# Mutating a nanobody against the NID domain of N-myc-interactor

The target was an NID domain of mouse N-myc-interactor. The site centred on a helix bearing acidic and aliphatic side chains, flanked by a strand and loop and by the C-terminal tail of the chain.

Target sequence: RSAVITFVETGVVDKILKKKTYPLYMNQKCHSVAVSPCIERCLEKYQVFSAVSKKTVLLTGLEGIPVDEETGEDLLNIHFQRKNNGGGEVEV

Starting nanobody: QLQLVESGGGLVQAGGSMRLSCAASGTDIPSLMGWHRQAPGKQRELVAKIYGDNILYDDSVKGRFTISRDNTKNTVYLQMNSLKVEDTAVYYCAAIFTSGNGERYWGQGTQVTVSS

Co-folded model of the target and the binder:
């Protein structure tokens, strides 16, 4: 199971990707969430190119999280908005 | 002990307006507050939520409903305008407190009935 988070500012992704995993606390347990670059498909002159997103990261390792999908998404968004985690304002 | 207390529901004619309130008890400030609703025979669905500077609305209520929050009172509001019969549901307040365990808490719900 995976999710994506898109940030308002482009510099946030670079800071987030300095670490490969982040601790996420849910129901009194620490879950390790993996982060990686998000690949976007781009169209230019009728050709499709793949590029590393400047605003979006890919989150993986979500299979064992013991909450419903909506709650899990809310917790991830709250977590990565915090500047002390390297994050910043998240696009909705 | 944390509690969410909804108020403001009731009966309203289609095209009318109504404002819901939900106050969170306790000293902790929620990281997220929001509203869900459940119509008879349907699953509970998101209506609106607010966390940090972000606000998200379900598409069915965009332009008609407005969520707002008063952090000094730990209270979230839902202003509902241009109400339709299909807005009839039990409306539930929700909150997430990341200072605790990241749990989502629910209020008891308040009935909103829109008559034609």
């Amino acid at each position: 199971r995976s999710a994506v988070i898109t940030f308002v500012e482009t510099g946030v992704v670079d800071k987030i990707l300095k670490k490969k995993t982040y601790p996420l606390y849910m129901n009194q347990k620490c879950h390790s969430v993996a982060v990686s670059p998000c690949i976007e498909r781009c169209l230019e002159k009728y050709q499709v190119f793949s590029a590393v997103s400047k605003k979006t990261v890919l989150l993986t390792g979500l299979e064992g999280i013991p909450v419903d999908e909506e709650t899990g998404e809310d917790l991830l968004n709250i977590h990565f908005q915090r500047k002390n985690n390297g994050g910043g304002e998240v696009e909705v | 002990q944390l509690q969410l207390v909804e108020s403001g529901g009731g009966l309203v004619q289609a095209g009318g307006s109504m404002r819901l309130s939900c106050a969170a008890s306790g000293t902790d400030i929620p990281s997220l507050m929001g509203w869900h609703r459940q119509a008879p025979g349907k699953q509970r669905e998101l209506v609106a939520k607010i966390y940090g500077d972000n606000i998200l609305y379900d598409d069915s209520v965009k332009g008609r409903f407005t969520i707002s929050r008063d952090n000094t009172k730990n209270t979230v509001y839902l202003q509902m305008n241009s109400l339709k019969v299909e807005d009839t549901a039990v409306y539930y307040c929700a909150a997430i407190f990341t200072s605790g365990n990241g749990e989502r808490y629910w209020g008891q719900g308040t009935q909103v009935t829109v008559s034609s």

All structures and outcomes here were computed, not measured. Numbering runs sequentially along each chain rather than by an antibody scheme, and every mutation was in the binder.

At the start, binder His36, Lys49 and Arg104 engaged the target's acidic pair, Glu70 and Asp74, while binder Ser31, Leu32 and Thr98 gathered around target Ile78. CDR2 reached the tail, and CDR3 met the loop at target Asn27.

## Round 1: Asn54 to Ser and Ser99 to Gly

Asn54 in CDR2 rested against target Val92, while Ser99 in CDR3 had no lasting contact. On a first look, the pair seemed neutral for predicted binding, so the starting design remained the running best.

Ser54 hydrogen-bonded to target Gln81 and CDR3 gained packing against target Leu75, but hydrogen bonds to target Arg82 and Asn27 disappeared. The gains and losses may have cancelled.

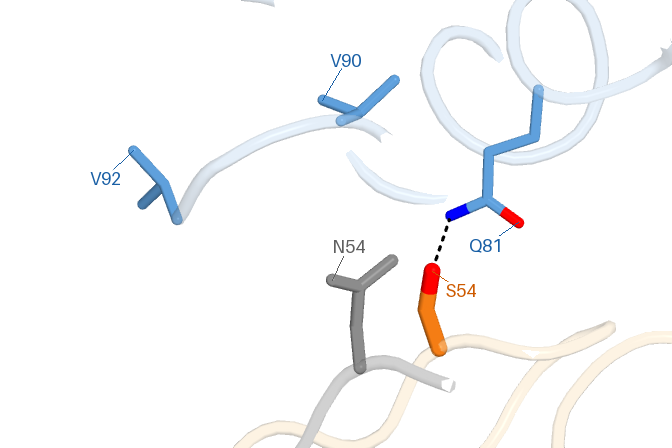
Asn54 to Ser near target Gln81, Val90 and Val92, with the old side chain gray, the new one orange and target residues blue. These views use one predicted model apiece and draw its polar contacts as dashes; a bond that most other predictions lack is treated as absent in the text.

## Round 2: Ser31 to Trp, Thr98 to Trp and Gly102 to Met

Ser31 in CDR1 touched target Ile78. In CDR3, Thr98 also touched Ile78 and hydrogen-bonded to target Arg82, while Gly102 grazed target Thr71 and Leu75. In models of the complex, this variant bound far less favorably than the running best and was dropped.

No reliable pose emerged. Three enlargements probably overcrowded the helix face, though none can be blamed individually.

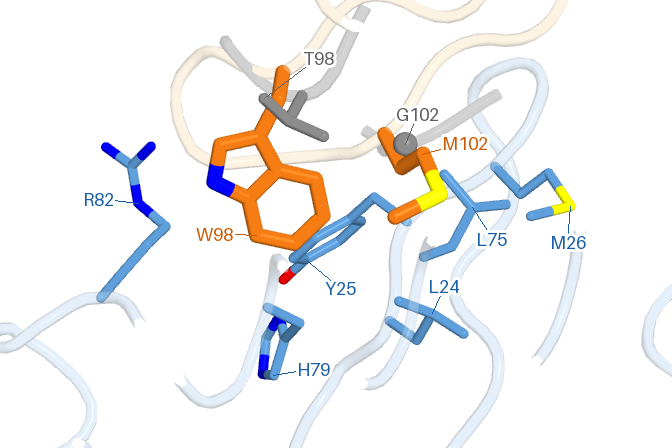
Gly102 to Met and Thr98 to Trp, with the old binder overlaid on the new pose, near target Tyr25, Met26, Leu75, His79 and Arg82.

## Round 3: Tyr51 to Leu, Asn54 to Ser and Ile96 to Val

In CDR2, Tyr51 lay against target Asn77 and Gln81, and Asn54 against target Val92. Ile96 in CDR3 abutted target Asp74. The mutations made the binder superior to the running best in predicted binding, and all three were carried forward.

Leu51 kept the tyrosine's partners and added target Ile78 and Val92. Ser54 hydrogen-bonded to the target backbone at Val90 and Val92, and Val96 now met target Leu75 and Ile78. Better matching of aliphatic surfaces plausibly helped, but the individual contributions were not separated.

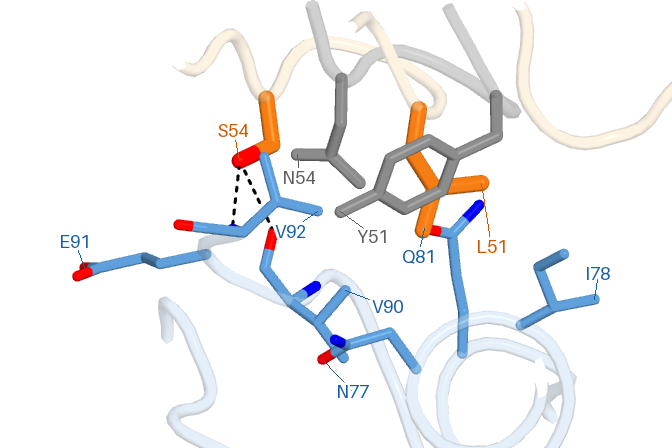
Tyr51 to Leu and Asn54 to Ser beside target Asn77, Ile78, Gln81 and Val90 through Val92.

## Round 4: Val96 to Ile, Thr98 to Trp and Arg104 to His

Within CDR3, Val96 contacted target Leu75 and Ile78, and Thr98 target Ile78 and Arg82. Arg104 formed salt bridges with target Glu70 and Asp74 and a hydrogen bond with Thr71. The combination appeared to hurt predicted binding badly and was discarded.

The binder could not be placed with confidence. Histidine, shorter and mostly uncharged, probably could not replace the arginine's bridges, and Trp98 again accompanied an uncertain pose, though neither was tested alone.

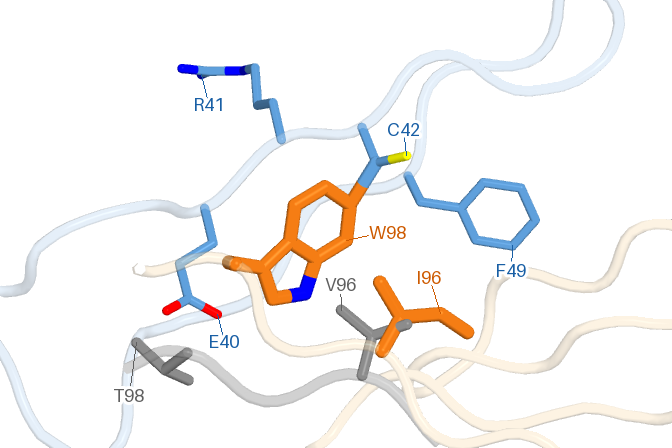
Thr98 to Trp and Val96 to Ile, with the old binder overlaid on the new pose, near target Glu40, Arg41, Cys42 and Phe49.

## Round 5: Thr98 to Asp

Thr98 sat against target Ile78 and Arg82, at the end of the helix. In the modelled complex, the aspartate variant bound slightly more favorably and became the running best.

Asp98 preserved the Ile78 contact and gained a salt bridge and a backbone hydrogen bond with Arg82. A compact acid facing a basic side chain likely explains the small gain.

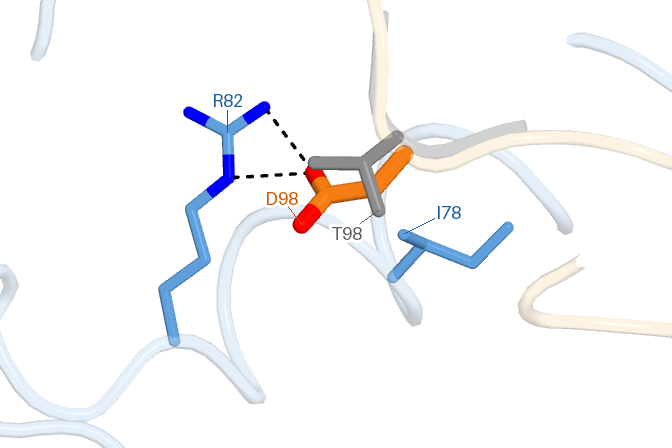
Thr98 to Asp beside target Ile78 and Arg82.

## Round 6: Leu56 to Arg and Gly102 to Ala

Leu56 in CDR2 leaned on target Val92, while Gly102 only brushed target Met26, Val67, Thr71 and Leu75. The resulting binder was predicted to be superior to the running best, and both mutations were kept.

Arg56 still touched Val92. Ala102 packed against Met26 and made a backbone hydrogen bond to target Asn27, as binder Asn101 lost one. The added methyl may have seated CDR3 against the strand, and arginine may suit this acidic site, but the credit cannot be divided.

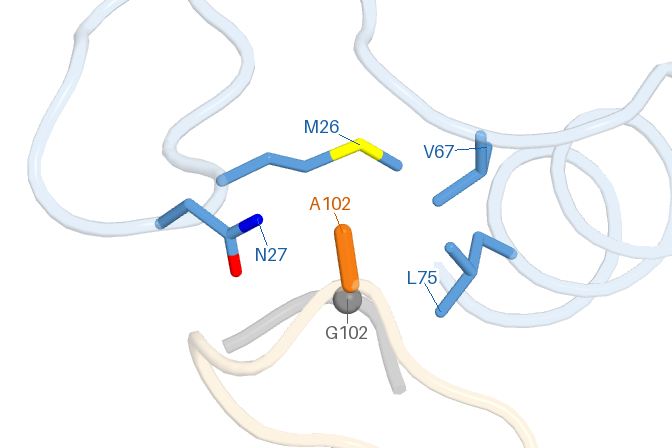
Gly102 to Ala among target Met26, Asn27, Val67 and Leu75.

## Round 7: Phe97 to Val and Gly100 to Tyr

In CDR3, Phe97 skimmed target Leu75 and Ile78, and Gly100 shared a main-chain hydrogen bond with target Asn27. The pair seemed to weaken predicted binding and was not kept.

Tyr100 retained that bond and reached target Tyr25 and Gln28, while Val97 only grazed Leu75. However, binder Ala102 lost its hold on Met26 and Asn27, and binder Arg104 its bridge to target Glu70. Those losses may have outweighed the added packing.

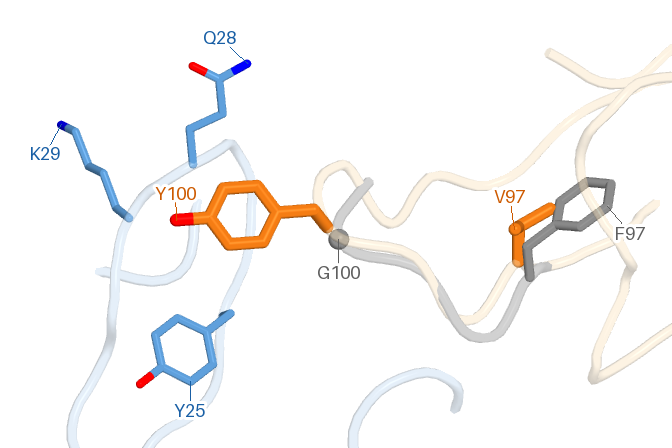
Gly100 to Tyr and Phe97 to Val, with target Tyr25, Gln28 and Lys29.

## Round 8: Leu51 to Ile and Val96 to Ile

Leu51 nestled among target Asn77, Ile78, Gln81 and Val92, and Val96 against target Leu75 and Ile78. In the computed complex, this variant bound less favorably than the running best and was set aside.

Ile51 no longer packed against Asn77 or Gln81, though it made a backbone hydrogen bond to the latter. Ile96 traded Leu75 for target Asp74. Binder Ser54 lost its hydrogen bond to Val92, and binder Arg104 its bridge to target Glu70. Since both positions stayed aliphatic, shape probably mattered at one or both.

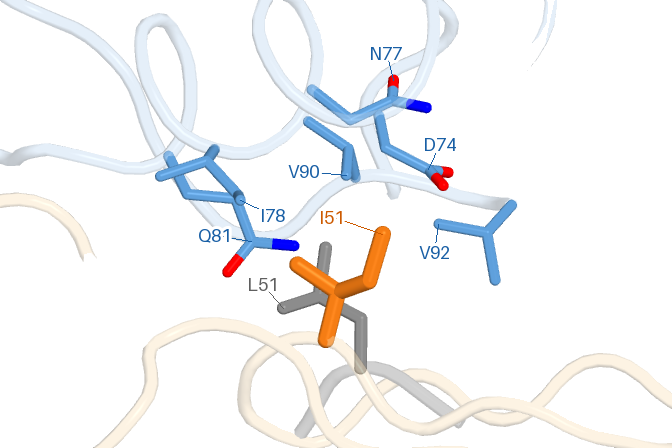
Leu51 to Ile among target Asp74, Asn77, Ile78, Gln81, Val90 and Val92.

## Round 9: Leu32 to Arg and Ala102 to Tyr

Leu32 in CDR1 lay against target Asp74, and Ala102 engaged target Met26 and Asn27. The mutations left the binder far inferior to the running best in predicted binding and were rejected.

Arg32 bridged to target Glu70 and Asp74, and Tyr102 made extensive contacts, including target Leu24, Leu75, His79 and Arg82. But the pose shifted, and CDR2 lost contacts with target Gln81 and Val92. The larger side chains probably could not fit the earlier arrangement, however attractive their new interactions looked.

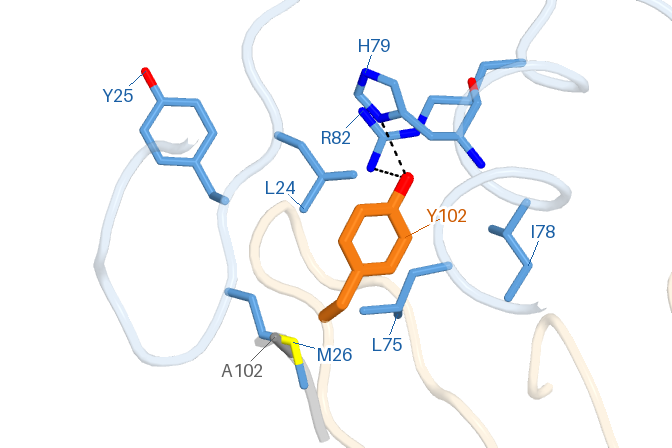
Ala102 to Tyr, with the old binder overlaid on the new pose, near target Leu24, Tyr25, Leu75, Ile78, His79 and Arg82.

## Round 10: Ser31 to Ala

Ser31 in CDR1 rested on target Ile78. The mutation looked neutral for predicted binding, and the serine stayed.

Ala31 made the same contact, suggesting that the hydroxyl contributed little against this nonpolar partner.

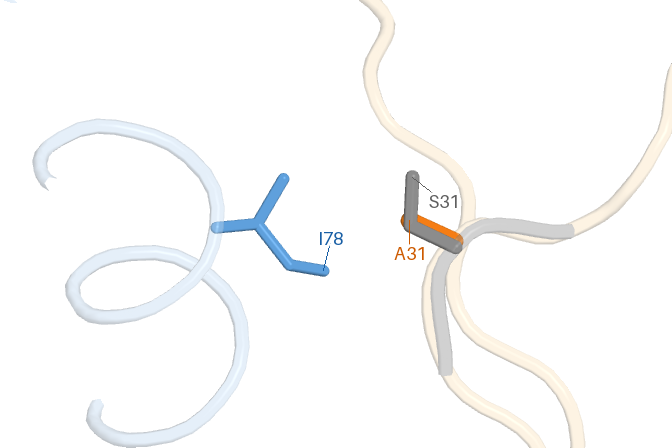
Ser31 to Ala beside target Ile78.

## Round 11: Ser99 to Gly

Ser99 in CDR3 had no persistent partner on the target. In models of the complex, the glycine variant bound about as favorably as the running best, which was retained.

Gly99 just brushed target Arg82, and binder Gly100 lost its main-chain bond to target Asn27. Apparently neither the serine side chain nor that bond was essential.

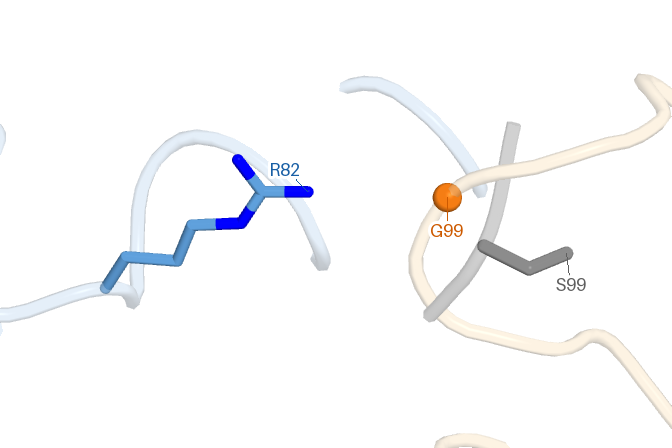
Ser99 to Gly near target Arg82.

## Round 12: Asp53 to Gly, Ser54 to Asn and Gly100 to Tyr

Asp53 in CDR2 sat near another negative charge, target Glu89. Ser54 touched target Glu91 and bonded to the Val92 backbone, and Gly100 bonded to target Asn27. The variant was predicted to be slightly inferior to the running best and was dropped.

Gly53 removed the like-charge pairing, Asn54 hydrogen-bonded to target Glu89 and the Val90 backbone, and Tyr100 met target Tyr25. Binder positions 49 and 54 both lost touch with Val92, but the contacts do not clearly explain the net result.

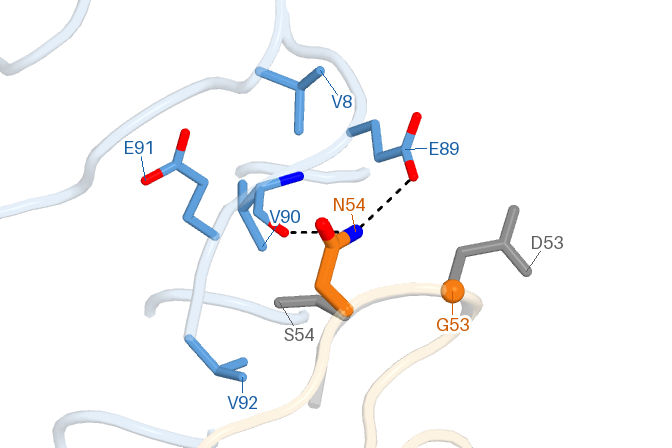
Ser54 to Asn and Asp53 to Gly, with target Val8 and Glu89 through Val92.

## Round 13: Arg56 to Trp

Arg56 lay against target Val92. Tryptophan seemed to leave predicted binding about unchanged, so arginine was kept.

Trp56 covered the same valine, and binder framework residue Leu46 picked up target Glu70. A positive charge therefore seems unnecessary at position 56.

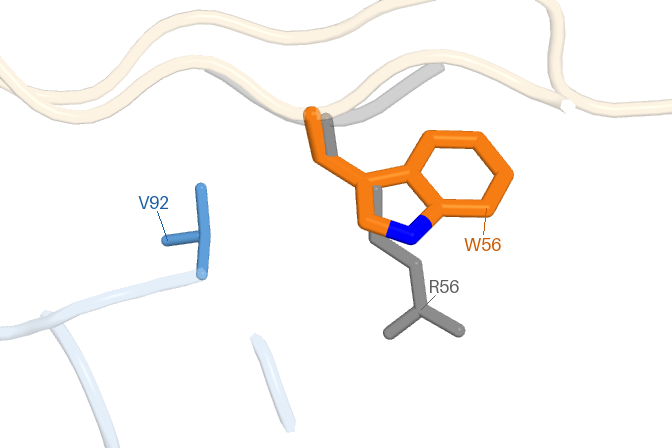
Arg56 to Trp beside target Val92.

## Round 14: Ser54 to Ile and Asp98 to Phe

Ser54 held the target's tail at Glu91 and Val92, while Asp98 touched target Ile78 and paired with Arg82. In the modelled complex, this variant bound far less favorably than the running best and was discarded.

Ile54 packed against target Glu89 and Val92, and Phe98 against target Ile78, His79 and Arg82. The serine's hydrogen bond and the aspartate's salt bridge were gone, and binder Lys49 and Leu51 lost Val92. Hydrophobic bulk was probably a poor substitute for those interactions.

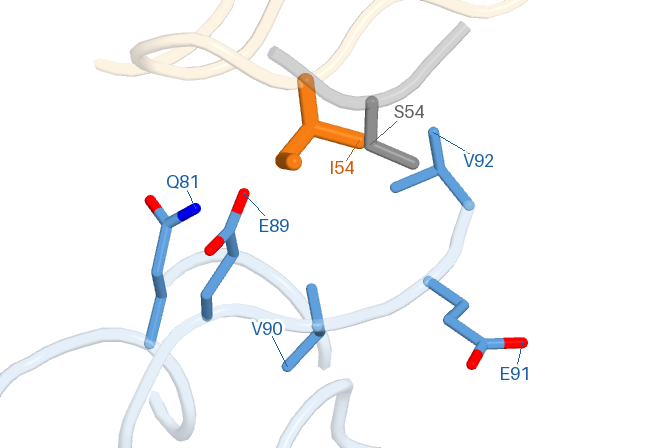
Ser54 to Ile near target Gln81 and Glu89 through Val92.

## The final design and what the target favors

The best design came from round 6 and carried Tyr51 to Leu, Asn54 to Ser, Leu56 to Arg, Ile96 to Val, Thr98 to Asp and Gly102 to Ala. It was predicted to bind far better than the start, with moderate confidence in its interface.

Final sequence: QLQLVESGGGLVQAGGSMRLSCAASGTDIPSLMGWHRQAPGKQRELVAKILGDSIRYDDSVKGRFTISRDNTKNTVYLQMNSLKVEDTAVYYCAAVFDSGNAERYWGQGTQVTVSS

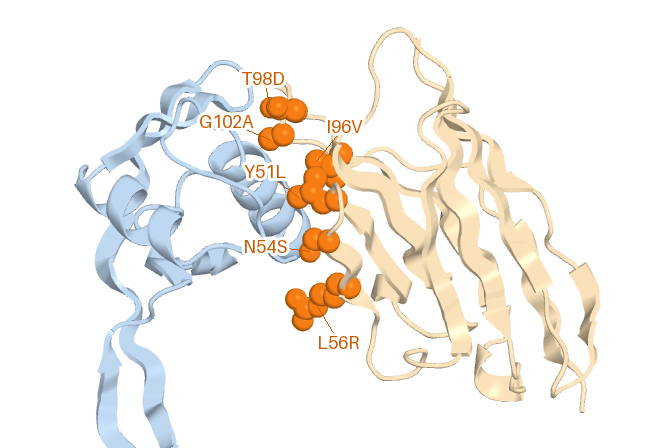
The final complex, with the target pale blue, the binder pale orange and side chains that differ from the start as orange spheres.

The predictions favor a binder that matches both the charge and the shape of the helix. That means Lys49 and Arg104 facing the target's Glu70 and Asp74 patch, a small acid at binder position 98 facing target Arg82, and Leu51 and Val96 covering the surface around target Ile78. On the flanks, they favor a small hydrogen-bonding residue at binder position 54 for the tail's backbone, and alanine at 102 against target Met26. Binder positions 31, 56 and 99 tolerated the single mutations tried.

They disfavor combinations that put aromatics at binder position 98, bulk at 102, tyrosine at 100 or isoleucine at 51 and 96, or that remove Arg104, although none of these was tested alone. Extra contacts were generally not favored when they came at the cost of the existing fit.